Target, RecX regulatory protein from Nitrincola: MKTPLDAAALKNRVIGLLARREYSRLELIQRLRQQAASVSILNNVLDALEQDGYLSDQRCAESFIRQRLGQYWGPKRIRYELQQKGIPASLINRLLEEADPDWDALALNLATKRFDLSGRADLKEQAKRLRYLVNYGFSYDQAQRALKTDLM
Starting binder, a 64-residue minibinder: MSIAEVKSPYDALLLLREEFFGGDYDSDDDEDEEEEDEEVEKAMQSPEFKAYFEAGQALAALLQ

A model of the two together, with the target as the first chain:
Amino acid sequence: MKTPLDAAALKNRVIGLLARREYSRLELIQRLRQQAASVSILNNVLDALEQDGYLSDQRCAESFIRQRLGQYWGPKRIRYELQQKGIPASLINRLLEEADPDWDALALNLATKRFDLSGRADLKEQAKRLRYLVNYGFSYDQAQRALKTDLM
Amino acid sequence: MSIAEVKSPYDALLLLREEFFGGDYDSDDDEDEEEEDEEVEKAMQSPEFKAYFEAGQALAALLQ
Repeated sequence: MKTPLDAAALKNRVIGLLARREYSRLELIQRLRQQAASVSILNNVLDALEQDGYLSDQRCAESFIRQRLGQYWGPKRIRYELQQKGIPASLINRLLEEADPDWDALALNLATKRFDLSGRADLKEQAKRLRYLVNYGFSYDQAQRALKTDLM
Repeated sequence: MSIAEVKSPYDALLLLREEFFGGDYDSDDDEDEEEEDEEVEKAMQSPEFKAYFEAGQALAALLQ
């Protein structure tokens, strides 16, 4: 059985993780709670790291949005994943509004990357493409517009 | 960013991220946690990583 991590060990471990990428507070709690000597000690460490500027839910969300927009994710999927990271809905809404993505352009780019759109698609293929875009988090209307617009 | 531009513990963290992890980690965050832990632990053994890490900690202590 491994020795539980005290405050100093937790601090080193969290800073090491943050050196690789941004994390949300909830992600760190979920990852470390079973290794920590107590949840109270873990929360105190995270409070101090947040006060010192190492930890930020806002930076985590900003980094996630930037990376997933570069992967052509739609708004519904981005929102759901940020909610799983414990990011409040009000912060998610504000950050997506500030980024102001062109969702129609993102959906079109994804479709162009994934499918050969140069020929006509029968109804079965059209449904497959629509479902693929919706699974990436685009609304039905966004996906439908993207698949129609690229034919012009 | 250079070490001369470090003004906060987060700046030191950004230098570490840039030096050891390519500046921005672009993979899905639900990747294998054991593999990620191993990469972080390996990087933390580097004398350069330790130097940046200790500088950030010293700066944080001064800002208390």

Every interface described here is a computer model, and every ranking is a prediction computed from such models; nothing has been measured.

The site on the target is mostly helical and strongly basic. R13, R20, R21, R31, R59 and R68 supply positive charge, while I15, L17, L18, A19 and Y54 offer nonpolar surface, and E22 and D52 are acidic exceptions. In the starting model, the binder's helix 1 lays L13, L16 and F21 along L18, A19 and R20, with R17 pairing with target E22. Helix 2 sets E33, E36, D37 and E39 against the arginines. Helix 3 reaches N12, I15 and Y54, and the loop after helix 1 runs near Q67. The starting binder is the first parent sequence.

## Variant 1: L13Y, F21D, D26L, V40H

Four mutations go in together, and the variant is inferior by the score, so the parent sequence stays. In the parent, L13 and F21 on helix 1 pack against the target, L13 on L18, A19 and Y54, and F21 on A19 and R20. V40 on helix 2 packs on G16 and R20, and loop residue D26 makes only slight contact with Q67 and Q71. The model settles on no reliable placement for the variant, so its new contacts cannot be read. A likely factor is polarity, since F21D puts a charge where an aromatic ring sat on A19, but the four changes cannot be separated.

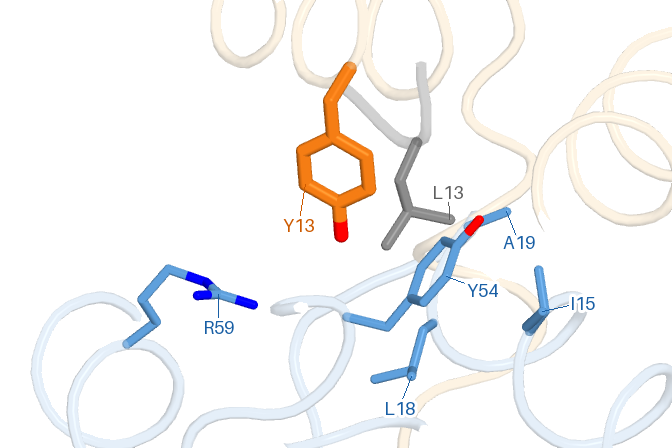
L13Y laid onto the earlier design's pose, with target residues I15, L18, A19, Y54 and R59 in blue, the old side chain in gray and the new one in orange. Throughout, dashed lines are the polar contacts of just the one model drawn; some don't hold up in repeat predictions, and the text doesn't count them.

## Variant 2: R17F, E36T, F53L, A60G

By the score this variant, too, is inferior to the parent sequence, which is kept. R17 on helix 1 forms a salt bridge with target E22, hydrogen-bonds to the backbone of L18 and packs on A19, R20 and R21. E36 on helix 2 pairs with R20 and R31 and hydrogen-bonds to Y23. On helix 3, F53 packs on N12 and I15, while A60 lies at the edge near D52. Again the variant has no dependable pose. R17F and E36T both remove charges that faced opposite charges, which plausibly hurts, though the shares of the four mutations remain unknown.

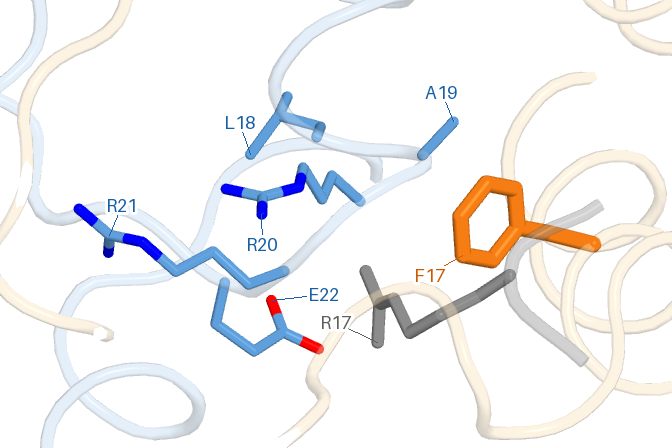
R17F laid onto the earlier design's pose, with target residues L18, A19, R20, R21 and E22.

## Variant 3: F53K

This single mutation is superior by the score, and K53 enters the parent sequence. Position 53 sits on helix 3, where the phenylalanine packs on target N12 and I15. The lysine still packs on I15 and now hydrogen-bonds to N12. Nearby, Q57 gives up a hydrogen bond to K11 but gains packing on I15 and a backbone hydrogen bond to Y54. The gain probably reflects lysine's mixed character: a long carbon chain for I15 and a polar end for N12.

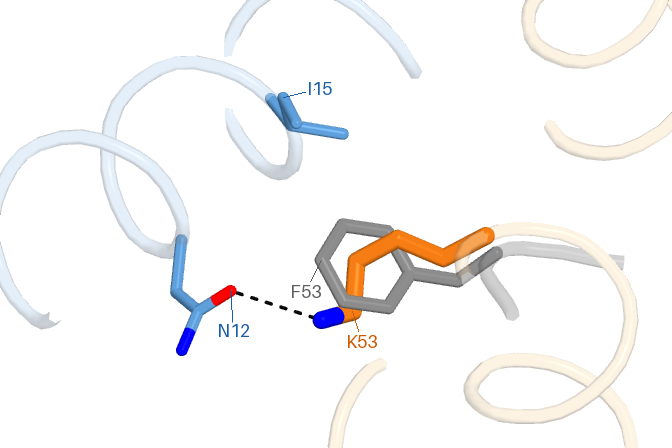
F53K, with target residues N12 and I15.

## Variant 4: S27M

Scored against the parent sequence, this variant is level, and S27 stays. The serine lies in the loop after helix 1 and only grazes R21 and Q67. Methionine packs on S63 and F64, and its backbone hydrogen-bonds to Q67 and R68. Elsewhere, Q64 at the binder's C-terminal end loses its hydrogen bond to D52. The new loop contacts may be offset by that loss, but the contact list does not settle it.

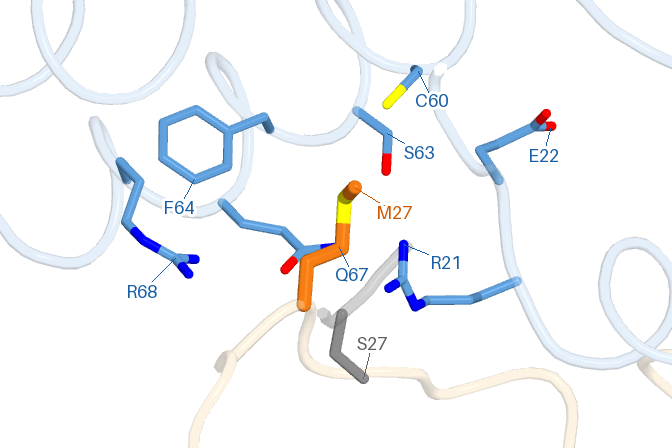
S27M, the old binder laid onto the new pose, with target residues R21, E22, C60, S63, F64, Q67 and R68.

## Variant 5: M44H

Far inferior by the score, this single mutation is dropped. M44 sits on helix 2 and packs on N12 and G16 of the target. With histidine there, the model no longer gives a trustworthy pose, so the replacement's contacts are unknown. Since nothing else changes, the large drop belongs to this position. Histidine is more polar than methionine and may suit the surface around G16 less well.

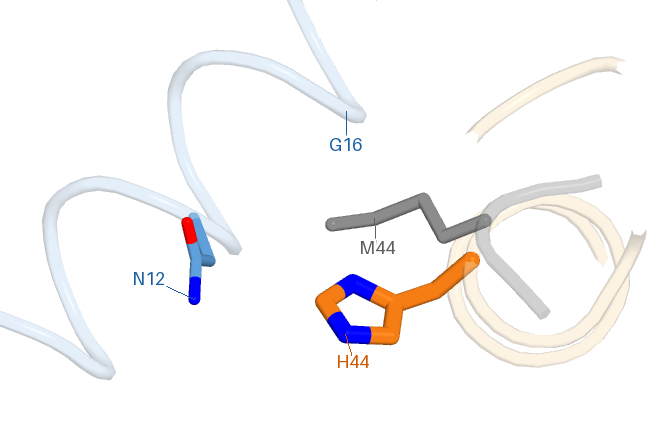
M44H, with target residues N12 and G16.

## Variant 6: D28F

The phenylalanine makes this variant superior by the score, and it joins the parent sequence. D28 is a loop residue that just brushes Q67 and R68. F28 packs on R21, C60, S63, F64, Q67 and K85, and its backbone hydrogen-bonds to Q67 and R68. Its neighbors gain as well: the backbone of D26 hydrogen-bonds to Q67, and D29 forms a salt bridge with R68. The likely reason is size, as a large aromatic ring covers surface that the short aspartate leaves bare.

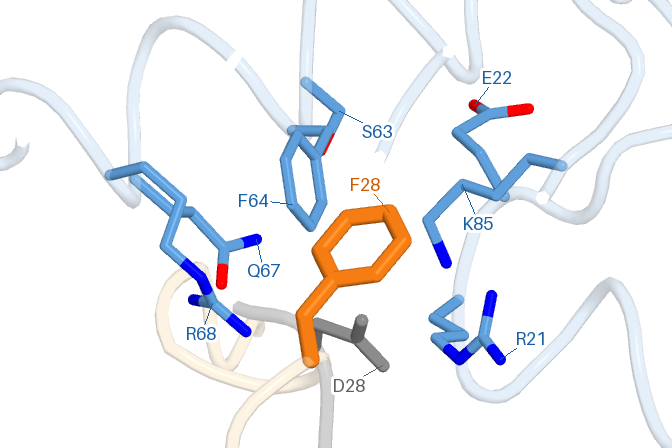
D28F, with target residues R21, E22, S63, F64, Q67, R68 and K85.

## Variant 7: Y25P

No real difference from the parent sequence shows in the score, and Y25 remains. This loop tyrosine makes only light contact with Q67. Proline packs on R21 and hydrogen-bonds to Q67 through its backbone, while E31 gains a salt bridge with R20. Against that, S27 loses its packing on R21 and both its hydrogen bonds to Q67. The loop seems to exchange one set of contacts for another, which would fit an even result.

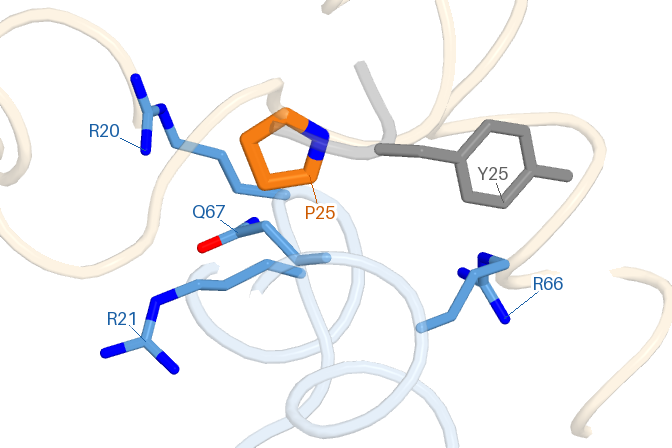
Y25P, with target residues R20, R21, R66 and Q67.

## Variant 8: L14V, S27M, V40I

Together these three mutations are inferior by the score, and none is carried forward. Position 14 on helix 1 has no lasting contact with the target before or after. In the loop, S27 packs on R21 and hydrogen-bonds to R20 and Q67, whereas M27 merely skims R21 and Q67. On helix 2, I40 keeps V40's packing on G16 and R20 and adds L17, but M44 loses its packing on G16. The lost loop hydrogen bonds may contribute, though the combination does not show which mutation is to blame.

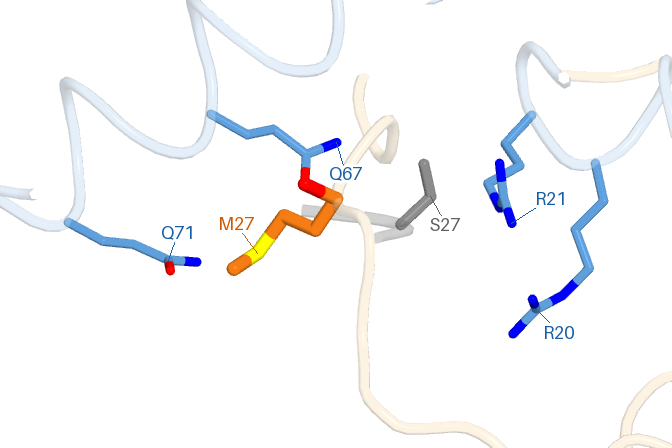
S27M, with target residues R20, R21, Q67 and Q71.

## Variant 9: D24E

Lengthening this acidic side chain gives a variant inferior by the score, so D24 is retained. The aspartate, in the loop just after helix 1, has only a marginal contact with Q67, and the glutamate has no steady one. Y25 gains packing on R20, but the D26 backbone and S27 each lose a hydrogen bond to Q67. The charge is unchanged, so the added length may disturb the loop, a tentative reading given how little residue 24 itself touches.

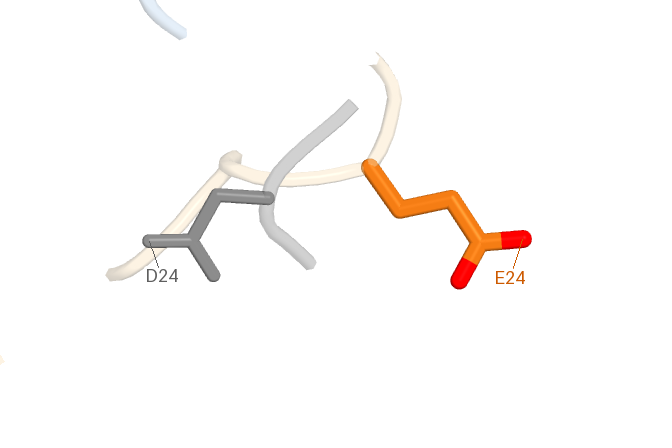
D24E, where no target residue lies close enough to be drawn.

## Variant 10: R17E, D29T

Here the score puts the pair far inferior, and the parent sequence stands. R17 on helix 1 pairs with target E22, hydrogen-bonds to the backbone of L18 and A19, and packs on A19, R20 and R21. D29 in the loop forms a salt bridge with R68 and a hydrogen bond to Q71. The model offers no believable pose for the variant. Glutamate at 17 would put a negative charge beside E22, a probable source of repulsion, but D29T also removes a charge, and the two effects are not isolated.

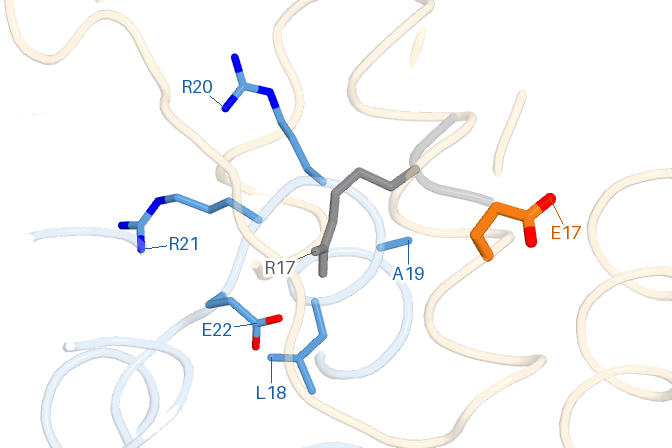
R17E laid onto the earlier design's pose, with target residues L18, A19, R20, R21 and E22.

## Variant 11: Q57L

On its own, this mutation is inferior by the score, and Q57 stays. The glutamine sits on helix 3, packing on I15 and hydrogen-bonding to Y54 through its backbone. Leucine keeps the backbone bond and packs on K11 and Y54 instead. P9 gains packing on D52, Y25 on R20, and D26 a hydrogen bond to S63, while S27 loses its contacts with R21 and Q67. With gains and losses on both sides, the contacts do not clearly explain the result.

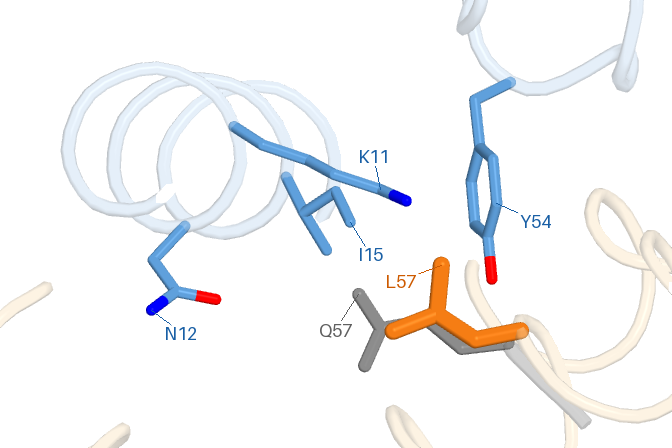
Q57L, with target residues K11, N12, I15 and Y54.

## Variant 12: V40I, L63Q

This pair is superior by the score, and both mutations enter the parent sequence. On helix 2, V40 packs on G16 and R20; I40 keeps both and adds L17. Near the end of helix 3, L63 has no steady target contact, and Q63 comes only marginally close to D52. Isoleucine's extra bulk may help by reaching L17. Yet V40I made the same contacts in the inferior variant 8, so the improvement cannot be assigned to it alone.

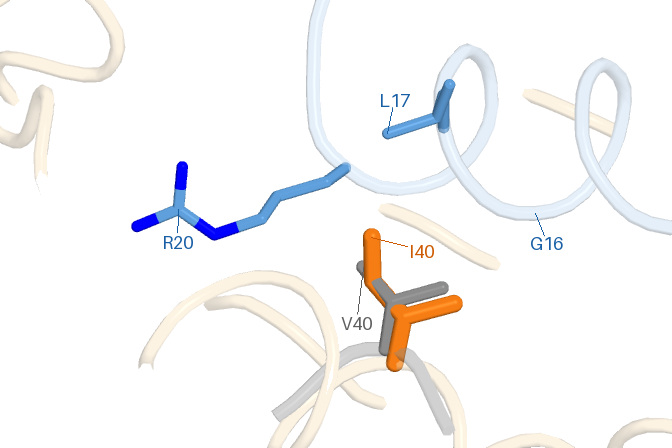
V40I, with target residues G16, L17 and R20.

## Variant 13: Y10L, L13V, E33M, K53P

The four mutations leave the variant far inferior by the score, and all are discarded. On helix 1, Y10 hydrogen-bonds to E22 and packs on E22 and R59, while L13 packs on L18, A19 and Y54. On helix 2, E33 forms a salt bridge with R31. On helix 3, K53 holds N12 and I15. None of the replacements has a pose worth reading. Proline is a poor fit inside a helix, so K53P is one plausible cause among four.

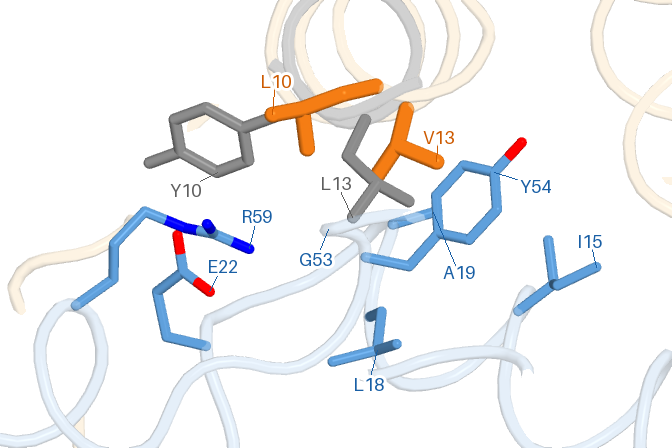
L13V and Y10L, with target residues I15, L18, A19, E22, G53, Y54 and R59.

## Variant 14: L13F, F21Y, D26T, Q64D

Once more the score falls a long way, leaving the variant far inferior to an unchanged parent sequence. L13 packs on L18, A19 and Y54, and F21 on A19 and R20, both from helix 1. Loop residue D26 hydrogen-bonds to Q71, and Q64 has no steady target contact. The variant's placement is too uncertain to interpret. L13F may be too bulky for its spot, but the test does not separate it from the other three.

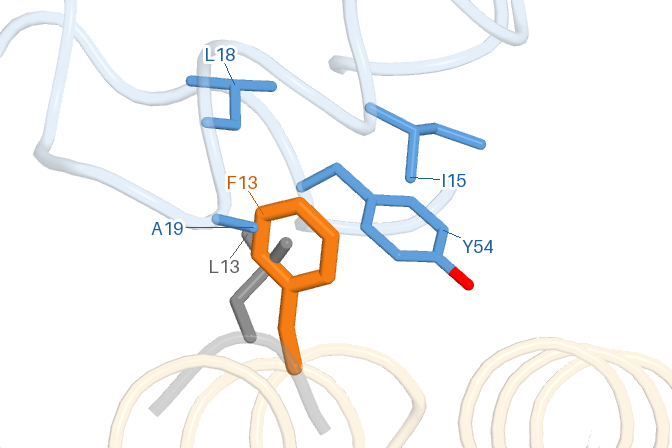
L13F, with target residues I15, L18, A19 and Y54.

## Variant 15: Y10H, S27M, E31I, F49Y

As a set, these mutations are superior by the score and pass into the parent sequence. On helix 1, Y10 hydrogen-bonds to E22 and packs on E22 and R59; H10 hydrogen-bonds to both and packs on R59. In the loop, M27 keeps packing on R21 but exchanges its hydrogen bonds to Q67 for a backbone one to R21. I31 packs on R20, which E31 hardly met. On helix 3, F49 packs on A19, whereas Y49 lies only lightly against I15 and G16. The nonpolar gain at 31 may help, but no single mutation can take the credit.

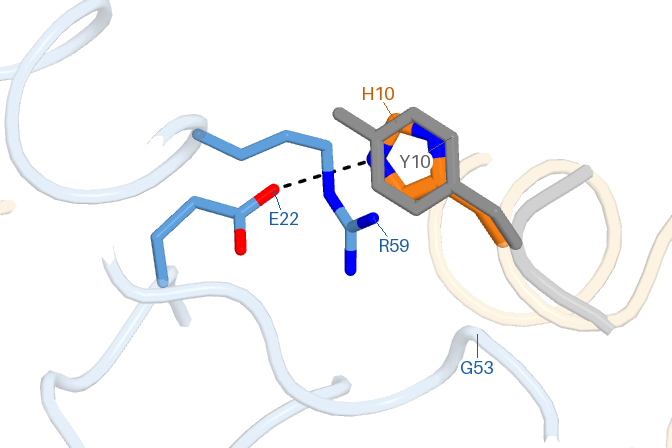
Y10H, with target residues E22, G53 and R59.

## Variant 16: D24E

The mutation from variant 9 returns in a newer parent sequence, and this time it is neither superior nor inferior by the score. D24 stays. The aspartate has no steady contact here, while the glutamate forms a salt bridge with R66. Opposite charges should attract, yet this contact brings no predicted gain, and the model does not show why.

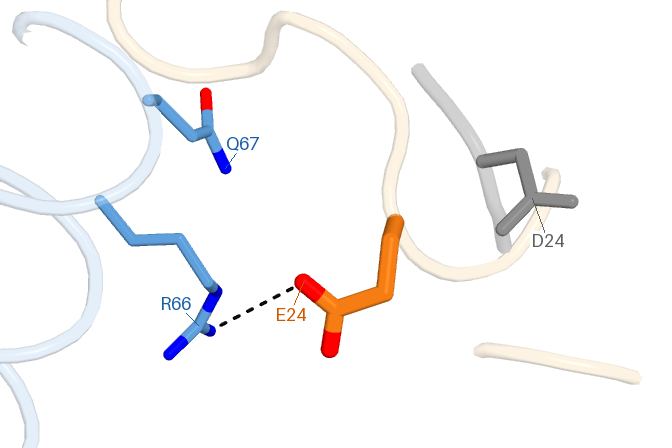
D24E, with target residues R66 and Q67.

## Variant 17: Y25K, D26A, Q57L

This trio is superior by the score and is carried forward. In the loop, Y25 lightly touches R20, R21 and Q67, and K25 has no steady contact. D26 gives up a salt bridge with R68 and a hydrogen bond to Q71, leaving A26 with a faint touch on R20. On helix 3, L57 keeps the backbone hydrogen bond to Y54 and adds packing on it. Q57L alone was inferior in an earlier parent sequence, so its value seems to depend on context; the contacts do not explain the gain.

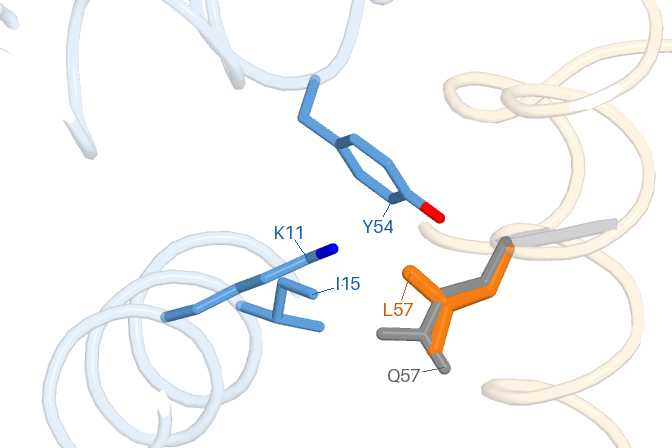
Q57L, with target residues K11, I15 and Y54.

## The final sequence

The last parent sequence is the best overall, and by the score it is far superior to the starting binder.

Final binder: MSIAEVKSPHDALLLLREEFFGGDKAMFDDIDEEEEDEEIEKAMQSPEYKAYKEAGLALAALQQ

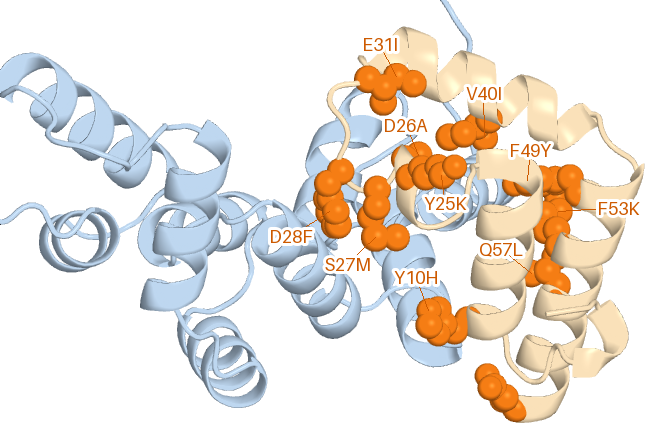
The whole final complex, with the target in pale blue, the binder in pale orange and the side chains that differ from the start as orange spheres.

## What this target wants from a binder

The predictions favor a binder that matches the target's basic surface with acid and its nonpolar patches with carbon. The clearest lessons come from single mutations. Position 28 favors a large aromatic side chain, which spreads over R21, C60, S63, F64 and K85. Position 53 favors lysine over phenylalanine, as it meets both N12 and I15. Position 44 favors methionine, and histidine there is best avoided.

Helix 1 appears to want L13 and F21 against L18, A19 and R20, and R17 beside E22. Every replacement tried at these positions sits in an inferior variant, but always alongside other mutations, so this advice is cautious. The same holds for E33 and E36, which face R31 and R20. D37 and E39 also pair with target arginines in the final model, though neither was varied.

Other positions depend on their surroundings. Isoleucine at 40 reaches L17 but appears in both a superior and an inferior variant. Leucine at 57 is inferior alone and part of a superior trio later. Methionine at 27 has gone all three ways, and glutamate at 24 never improves on aspartate. Histidine at 10 and isoleucine at 31 are reasonable choices, tested only as part of a set. What the predictions advise against is losing charge opposite the arginines or E22, and trusting a new contact by itself to raise predicted binding.